# Shaping a nanobody against antibiotic biosynthesis monooxygenase

The target is an antibiotic biosynthesis monooxygenase from Mycobacteriales. Its site is largely helical, mixing charged and hydrophobic side chains, with neighbouring strands and loops contributing.

Target sequence: MPQVKVVATMEAKDGAGAEVERVLTDLAGKSRAENGCVSYEVFASAAAPGTFVTIETWADEGALEAHMRGLNLKFAASALREHLAGAPALHPLRPVES

Starting nanobody: QVQLVESGGGMVQPGGSLRLSCAASGFKDAPLRDSWVRRAPGKGPEWVSTISYLSGYIYYADSVKGRFTISRDNAKNTLYLQMNSLKPEDTALYYCARETLDVFFFRERIHWGQGTQVTVSS

Predicted complex (target, then binder):
């Protein structure tokens, strides 16, 4: 089963960047302990204040699906909802070339 | 506003083939998996096949294994069912179904098409 790489992007509302960063940092720590999480990293954009990115690798699509349905993400989404300007954009990735 | 539209059904003799399509539109939630389900005359629904959104897993009912192939084209947002070696017992109304997750509000939903008729008879 091939690993699945995912990029998620999201925008904090004005003044909410610190809270979004705190929630995402907590989510990353908990997500790294989930079955099938290969890596989970959080970034703040160096150029666009309020933009946050996660870069994730999951052992297979089943592991990603379990994460998406799991309590760690559920609680993080609930905590983020009032601090994000809109829904995160999720991008499961495939390599483009060789 | 979400929509699943099946097509490709019709009448075919035993041993023949058909390819069903299911065109998806209007979906904003993350898709988890798509399935084909059929309902024969006078029967309840029977699950046929499931494919995950990234095609990482595929399952078939024993009654169709080896004869049917599920696939998807995410660029066209379309699900397919290739049906070969068709038998009279495959006669049914075939529905596609999509399970989605709204990751922002954490809600799961299942969506159904209206079905396409497959009739296998001499």
């Amino acid at each position: 089963m091939p690993q699945v790489k995912v990029v998620a992007t999201m925008e904090a509302k004005d003044g909410a960047g610190a809270e979004v960063e705190r929630v995402l940092t907590d989510l990353a720590g908990k997500s790294r302990a989930e079955n099938g999480c290969v890596s989970y990293e959080v970034f703040a954009s160096a150029a666009a204040p309020g933009t946050f990115v996660t870069i994730e690798t999951w052992a297979d699509e089943g592991a990603l699906e379990a994460h998406m349905r799991g309590l760690n993400l559920k609680f993080a989404a609930s905590a983020l909802r009032e601090h994000l300007a809109g829904a995160p954009a999720l991008h499961p990735l495939r390599p483009v070339e060789s | 506003q979400v929509q699943l539209v099946e097509s490709g059904g019709g009448m075919v003799q035993p041993g023949g083939s058909l390819r069903l399509s299911c065109a998806a539109s209007g979906f904003k939630d993350a898709p988890l998996r798509d399935s084909w389900v059929r309902r024969a005359p006078g029967k309840g629904p029977e699950w046929v096949s499931t494919i995950s959104y990234l095609s990482g897993y595929i399952y078939y009912a024993d009654s169709v294994k080896g004869r049917f192939t599920i696939s998807r084209d995410n660029a066209k947002n379309t699900l397919y069912l290739q049906m070969n070696s068709l038998k009279p017992e495959d006669t049914a109304l075939y529905y596609c179904a999509r399970e989605t997750l709204d990751v922002f509000f954490f809600r799961e939903r299942i969506h159904w098409g209206q079905g396409t008729q497959v009739t296998v008879s001499s």

All structures and binding outcomes here are predicted, not measured. Numbering is sequential along each chain, not by an antibody scheme. Each mutant edits the running best nanobody, and its edits carry forward only if predicted binding improves.

## The binding loops and the target's charged residues

The first mutant is p.Leu32Phe/p.Ser52Phe/p.Phe105Leu. Binder Leu32 grazes target Glu65, Met68 and Arg69, Ser52 hydrogen-bonds to target Glu61, and Phe105 rests on target Arg81. Against the target, these edits make for a far worse predicted binder. No reliable pose emerges, perhaps because phenylalanine cannot replace serine's hydrogen bond.

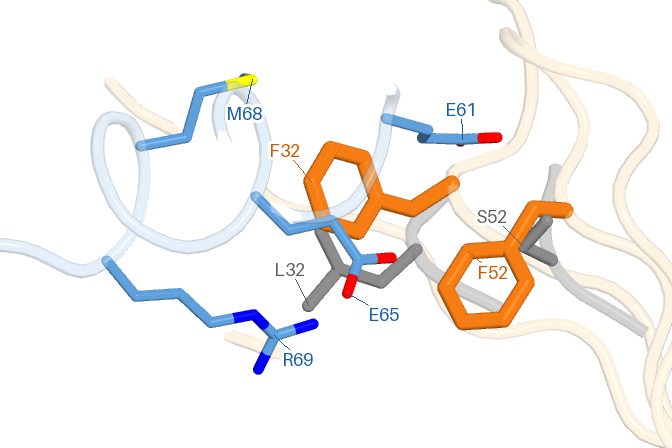
Binder edits p.Leu32Phe/p.Ser52Phe near target Glu61, Glu65, Met68 and Arg69, with old side chains gray, new ones orange and target residues blue. Only one of the repeated predictions is pictured each time, with dashes for its possible hydrogen bonds; the text follows the consensus of the predictions, so the two can differ.

In p.Arg33Asn/p.Gly56Ser/p.Tyr57Trp, the original arginine forms a salt bridge with target Glu65, the tyrosine hydrogen-bonds to it, and the glycine has a backbone hydrogen bond with target Glu61. With these edits, the binder likely ranks below the running best. Ser56 and Trp57 add contacts around target Glu61, which apparently cannot repay losing both bonds to Glu65.

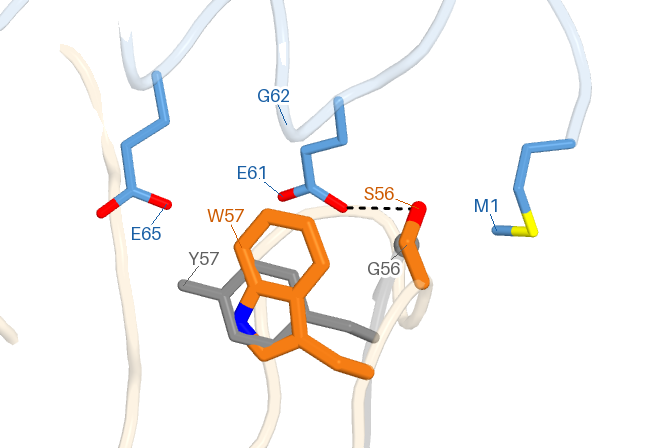
Edits p.Gly56Ser/p.Tyr57Trp beside target Glu61, Gly62 and Glu65.

Next, p.Leu54Ile/p.Tyr57Ser/p.Glu108Ala changes a leucine lying against target Val4, Glu61 and Pro92, that same tyrosine, and a glutamate paired with target Arg69. Bearing these substitutions, the binder is predicted to bind far less strongly. It finds no dependable placement, plausibly because separate anchors are disturbed together.

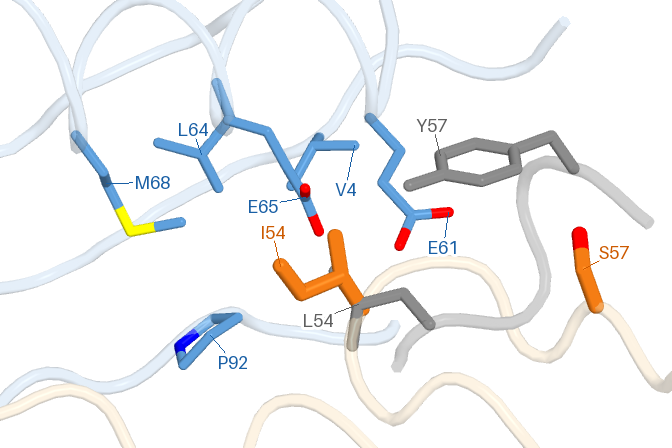
Edits p.Leu54Ile/p.Tyr57Ser with target Val4, Glu61, Glu65 and Pro92.

The pair p.Ala30Gly/p.Leu32Ile alters CDR1 residues that only brush the area around target Met68. Under these edits, modelled binding is essentially unaffected, so neither is kept. Ile32 meets target Glu65 and binder Glu99 pairs with target Arg69, while binder Val103 replaces Phe106 against Met68. The changes may cancel.

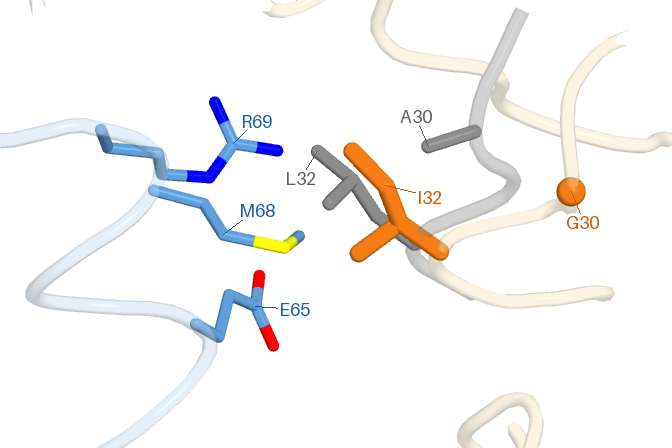
Edits p.Ala30Gly/p.Leu32Ile near target Glu65, Met68 and Arg69.

## Around target Met68 and Arg81

In p.Tyr53Trp/p.Phe104Leu, the tyrosine has a backbone hydrogen bond with target Glu61. The phenylalanine has one with target Arg81 and also covers Leu84, Gly86, Ala87 and Pro88. With both edits in place, predicted binding rises, and this becomes the running best.

Both backbone bonds survive. Trp53 reaches target Met68 and Pro92, while Leu104 covers less ground. Binder Leu32 also settles on Met68, and binder Glu99 pairs with target Arg69. The larger tryptophan ring plausibly buries more hydrophobic surface, though neither edit is tested alone.

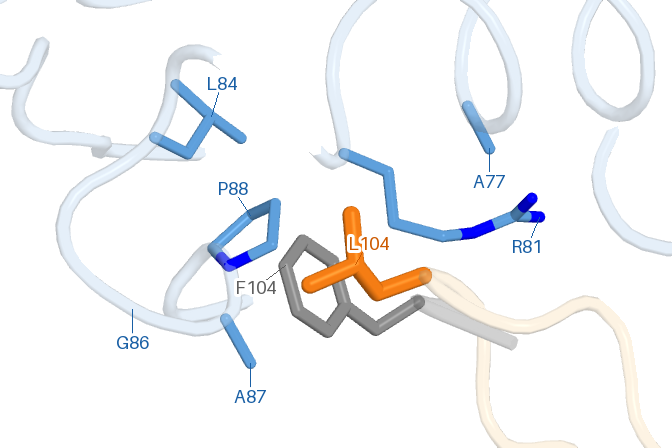
Edit p.Phe104Leu among target Arg81, Leu84, Ala87 and Pro88.

The mutant p.Gly56Val/p.Leu104Arg/p.Phe106Trp changes the glycine at target Glu61, the new leucine, and a phenylalanine leaning on target Arg69 and Lys74. The combination makes for a worse predicted binder. Val56 and Trp106 find new contacts, but Arg104 touches only target Ala87. A positive side chain may be unwelcome beside target Arg81.

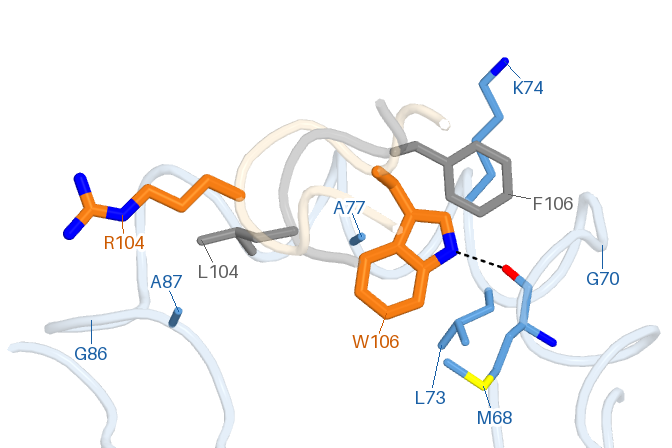
Edits p.Leu104Arg/p.Phe106Trp with target Met68, Leu73, Lys74 and Ala87.

In p.Leu32Val/p.Leu101Asp/p.Phe106Tyr, both leucines start against target Met68, and the phenylalanine against Arg69 and Lys74. With these edits, the binder likely ranks far below the running best. Tyr106 hydrogen-bonds to the target backbone, but Val32 and Asp101 leave Met68, and binder Leu104 releases target Arg81. Lost hydrophobic cover is a likely cost.

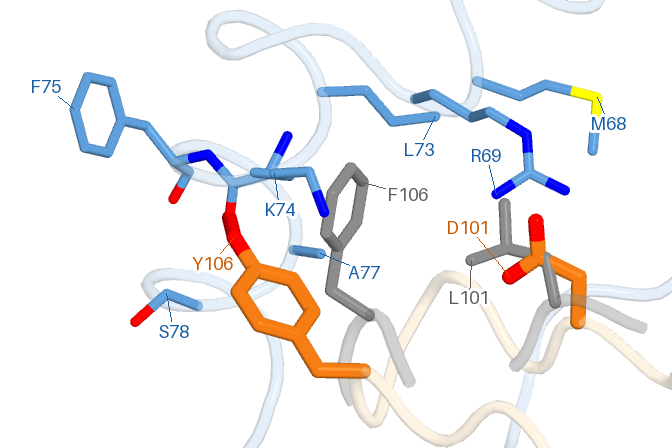
Edits p.Leu101Asp/p.Phe106Tyr near target Met68, Arg69, Lys74 and Phe75.

## Target Glu61 and Glu65

The single edit p.Ser55Gly removes a side chain from a residue that skims target Glu61. Bearing it, the binder is expected to bind with about unchanged strength, and serine stays. Gly55 gains a backbone hydrogen bond with Glu61 to no evident benefit, and the serine side chain seems to matter little.

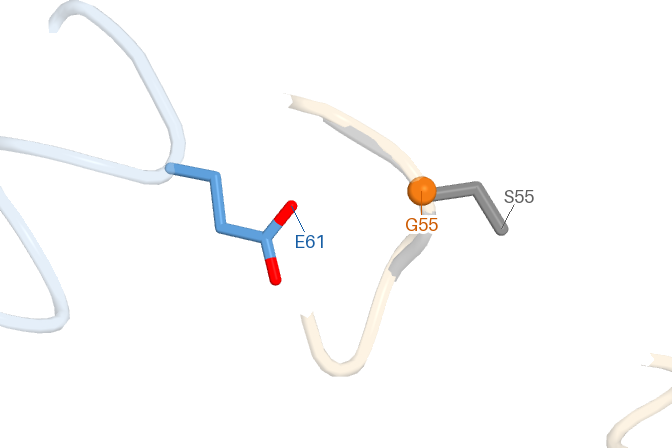
Edit p.Ser55Gly beside target Glu61.

With p.Arg33Asn/p.Ser52Arg/p.Tyr57Lys, the residues replaced are the arginine and tyrosine bonded to target Glu65 and the serine bonded to Glu61. Under these edits, predicted binding is far worse. No trustworthy pose remains, suggesting that positive charge near an acidic patch cannot substitute for well-placed bonds.

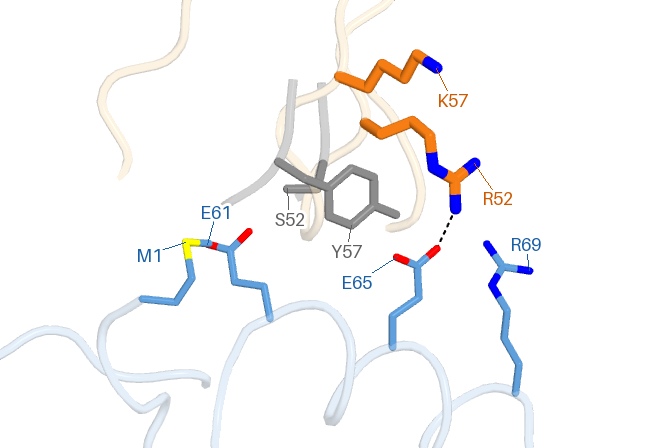
Edits p.Ser52Arg/p.Tyr57Lys with target Glu61, Glu65 and Arg69.

The mutant p.Arg33Lys/p.Ser52Ala/p.Leu101Tyr revisits that arginine and serine, along with a leucine on target Met68. With these in place, computed binding falls sharply. The pose is again uncertain, so contacts offer no explanation, although alanine lacks serine's hydroxyl and tyrosine may crowd the leucine's space.

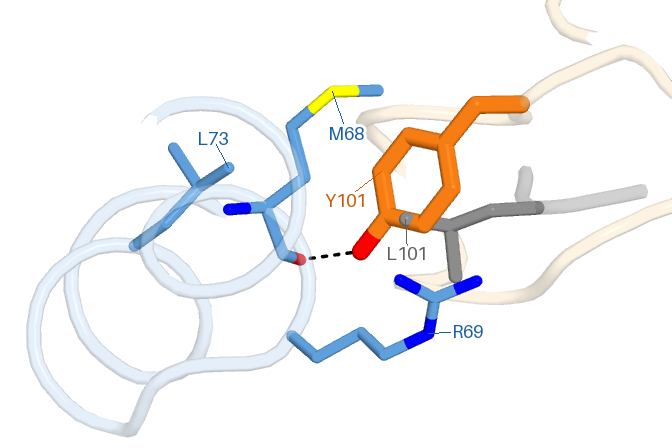
Edit p.Leu101Tyr near target Met68, Arg69 and Leu73.

## CDR3 and the interface rim

In p.Ala30Pro/p.Leu104Arg/p.Arg107Ile, the alanine grazes target Met68, the leucine holds target Arg81, Ala87 and Pro88, and the arginine has no lasting partner. Against the target, this makes for a worse predicted binder. Pro30 gains Met68 packing and Ile107 stays free, but Arg104 again keeps only Ala87, reinforcing the suspicion that arginine fits poorly here.

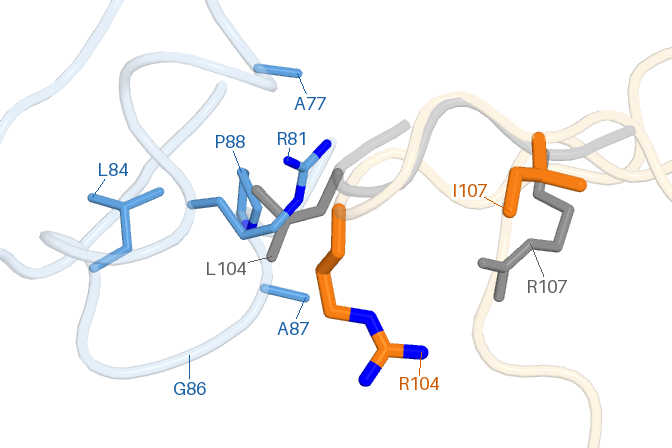
Edits p.Leu104Arg/p.Arg107Ile with target Arg81, Ala87 and Pro88.

Next, p.Lys28Thr/p.Tyr57Arg/p.Phe106His replaces a lysine without steady contacts, the tyrosine bonded to target Glu65, and the phenylalanine on target Arg69 and Lys74. With these edits, the binder likely ranks above the running best, and all are kept.

Thr28 stays free, and Arg57 lies against target Gly62. His106 retains the old contacts, adds target Leu73 and hydrogen-bonds to the Met68 backbone. A compact polar ring may suit this spot, and arginine the acidic surroundings of Gly62, but their contributions cannot be separated.

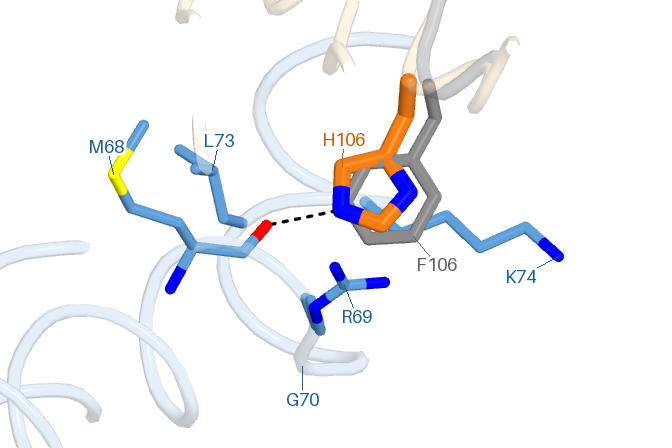
Edit p.Phe106His among target Met68, Arg69, Leu73 and Lys74.

## The strands at target Val4, Leu90 and Pro92

In p.Leu54Tyr/p.Phe105Gln, the leucine touches target Val4, Glu61 and Pro92, and the phenylalanine lies on target Arg81. Bearing these substitutions, the binder is predicted to bind far less strongly. Tyr54 reaches target Leu64 and Met68, but both it and binder Trp53 lose their backbone bonds with Glu61, while Gln105 scarcely meets Arg81. The bulkier tyrosine may displace CDR2.

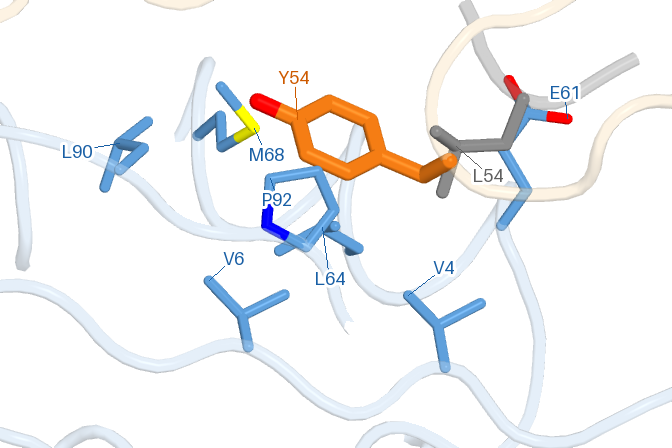
Edit p.Leu54Tyr with target Val4, Glu61, Leu64, Met68 and Pro92.

The edit p.Val103Leu lengthens a valine that only brushes target Met68, Ala77, Pro88 and Leu90. Under it, modelled binding is better, and it carries forward. Leu103 nestles against target Leu90. This gain belongs to one edit, probably because the longer side chain closes a hydrophobic gap.

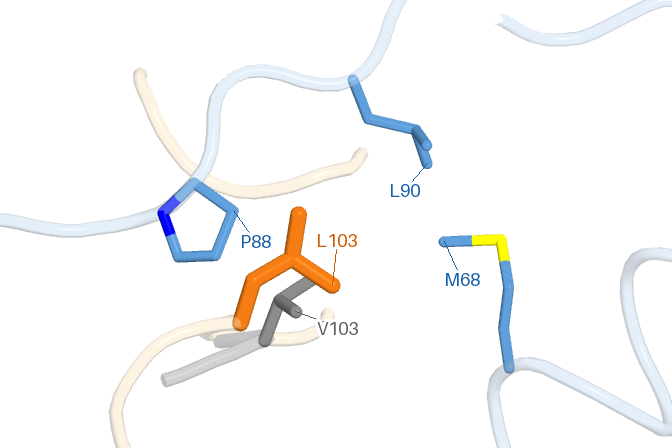
Edit p.Val103Leu beside target Met68, Pro88 and Leu90.

In p.Arg33Lys/p.Trp53Phe/p.Gly56Asp, the arginine pairs with target Glu65, the tryptophan now spans target Met68, Leu90 and Pro92, and the glycine bonds with target Glu61. With these in place, predicted binding falls steeply. Lys33 loses the salt bridge yet stays near positive target Arg69, Phe53 loses the packing, and Asp56 brings negative charge to Glu61. Each could contribute.

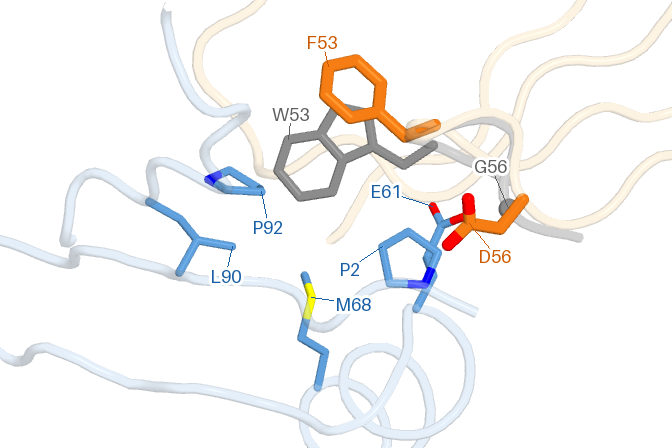
Edits p.Trp53Phe/p.Gly56Asp near target Glu61, Met68, Leu90 and Pro92.

The pair p.Glu99Tyr/p.Leu103Ile changes a glutamate bridged to target Arg69 and the leucine on target Leu90. It makes for a far worse predicted binder. Ile103 still reaches Leu90 and adds Pro88, but Tyr99 has no stable partner, and binder Phe105 loses a backbone bond with target Arg81. The missing salt bridge is a likely cause, though isoleucine's branching may also matter.

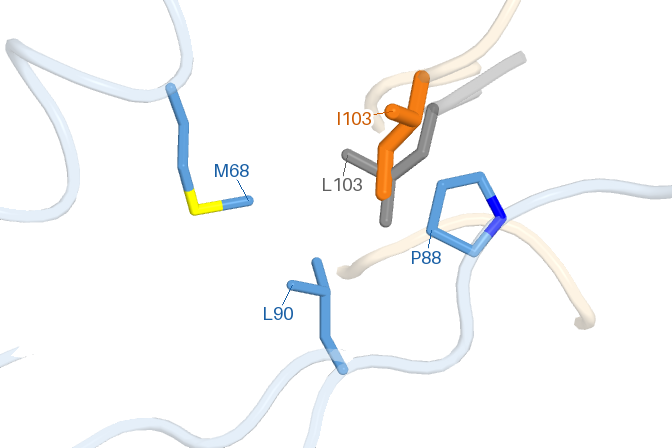
Edit p.Leu103Ile with target Met68, Pro88 and Leu90.

## The whole interface

The best design carries p.Lys28Thr/p.Tyr53Trp/p.Tyr57Arg/p.Val103Leu/p.Phe104Leu/p.Phe106His and is predicted to bind far better than the start. In its confidently modelled interface, binder Arg57 forms a salt bridge with target Asp60.

Final nanobody: QVQLVESGGGMVQPGGSLRLSCAASGFTDAPLRDSWVRRAPGKGPEWVSTISWLSGRIYYADSVKGRFTISRDNAKNTLYLQMNSLKPEDTALYYCARETLDLLFHRERIHWGQGTQVTVSS

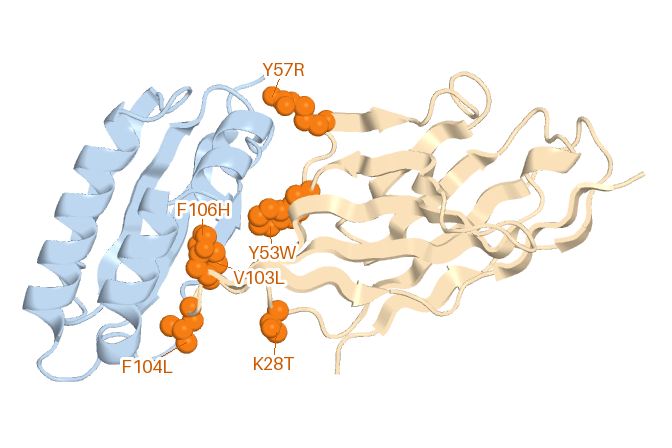
The final complex, with the target pale blue, the binder pale orange and side chains that differ from the start as orange spheres.

The predictions favor hydrophobic packing held by precise polar anchors. On the binder, that means tryptophan at 53 and leucines at 32, 54, 101 and 103 to cover target Val4, Met68, Leu90 and Pro92. It also means nonpolar residues at 104 and 105 against target Arg81, and a compact hydrogen-bonding ring at 106. The favored anchors are binder Ser52 and the CDR2 backbone for target Glu61, binder Arg33 for target Glu65, and binder Glu99 and Glu108 for target Arg69.

They disfavor arginine at binder position 104, aspartate or tyrosine at 101, tyrosine at 54, enlarging Gly56, and replacing the anchors. Those warnings come from combined edits, so they are firmest where the pattern repeats, as at binder positions 33, 52 and 56.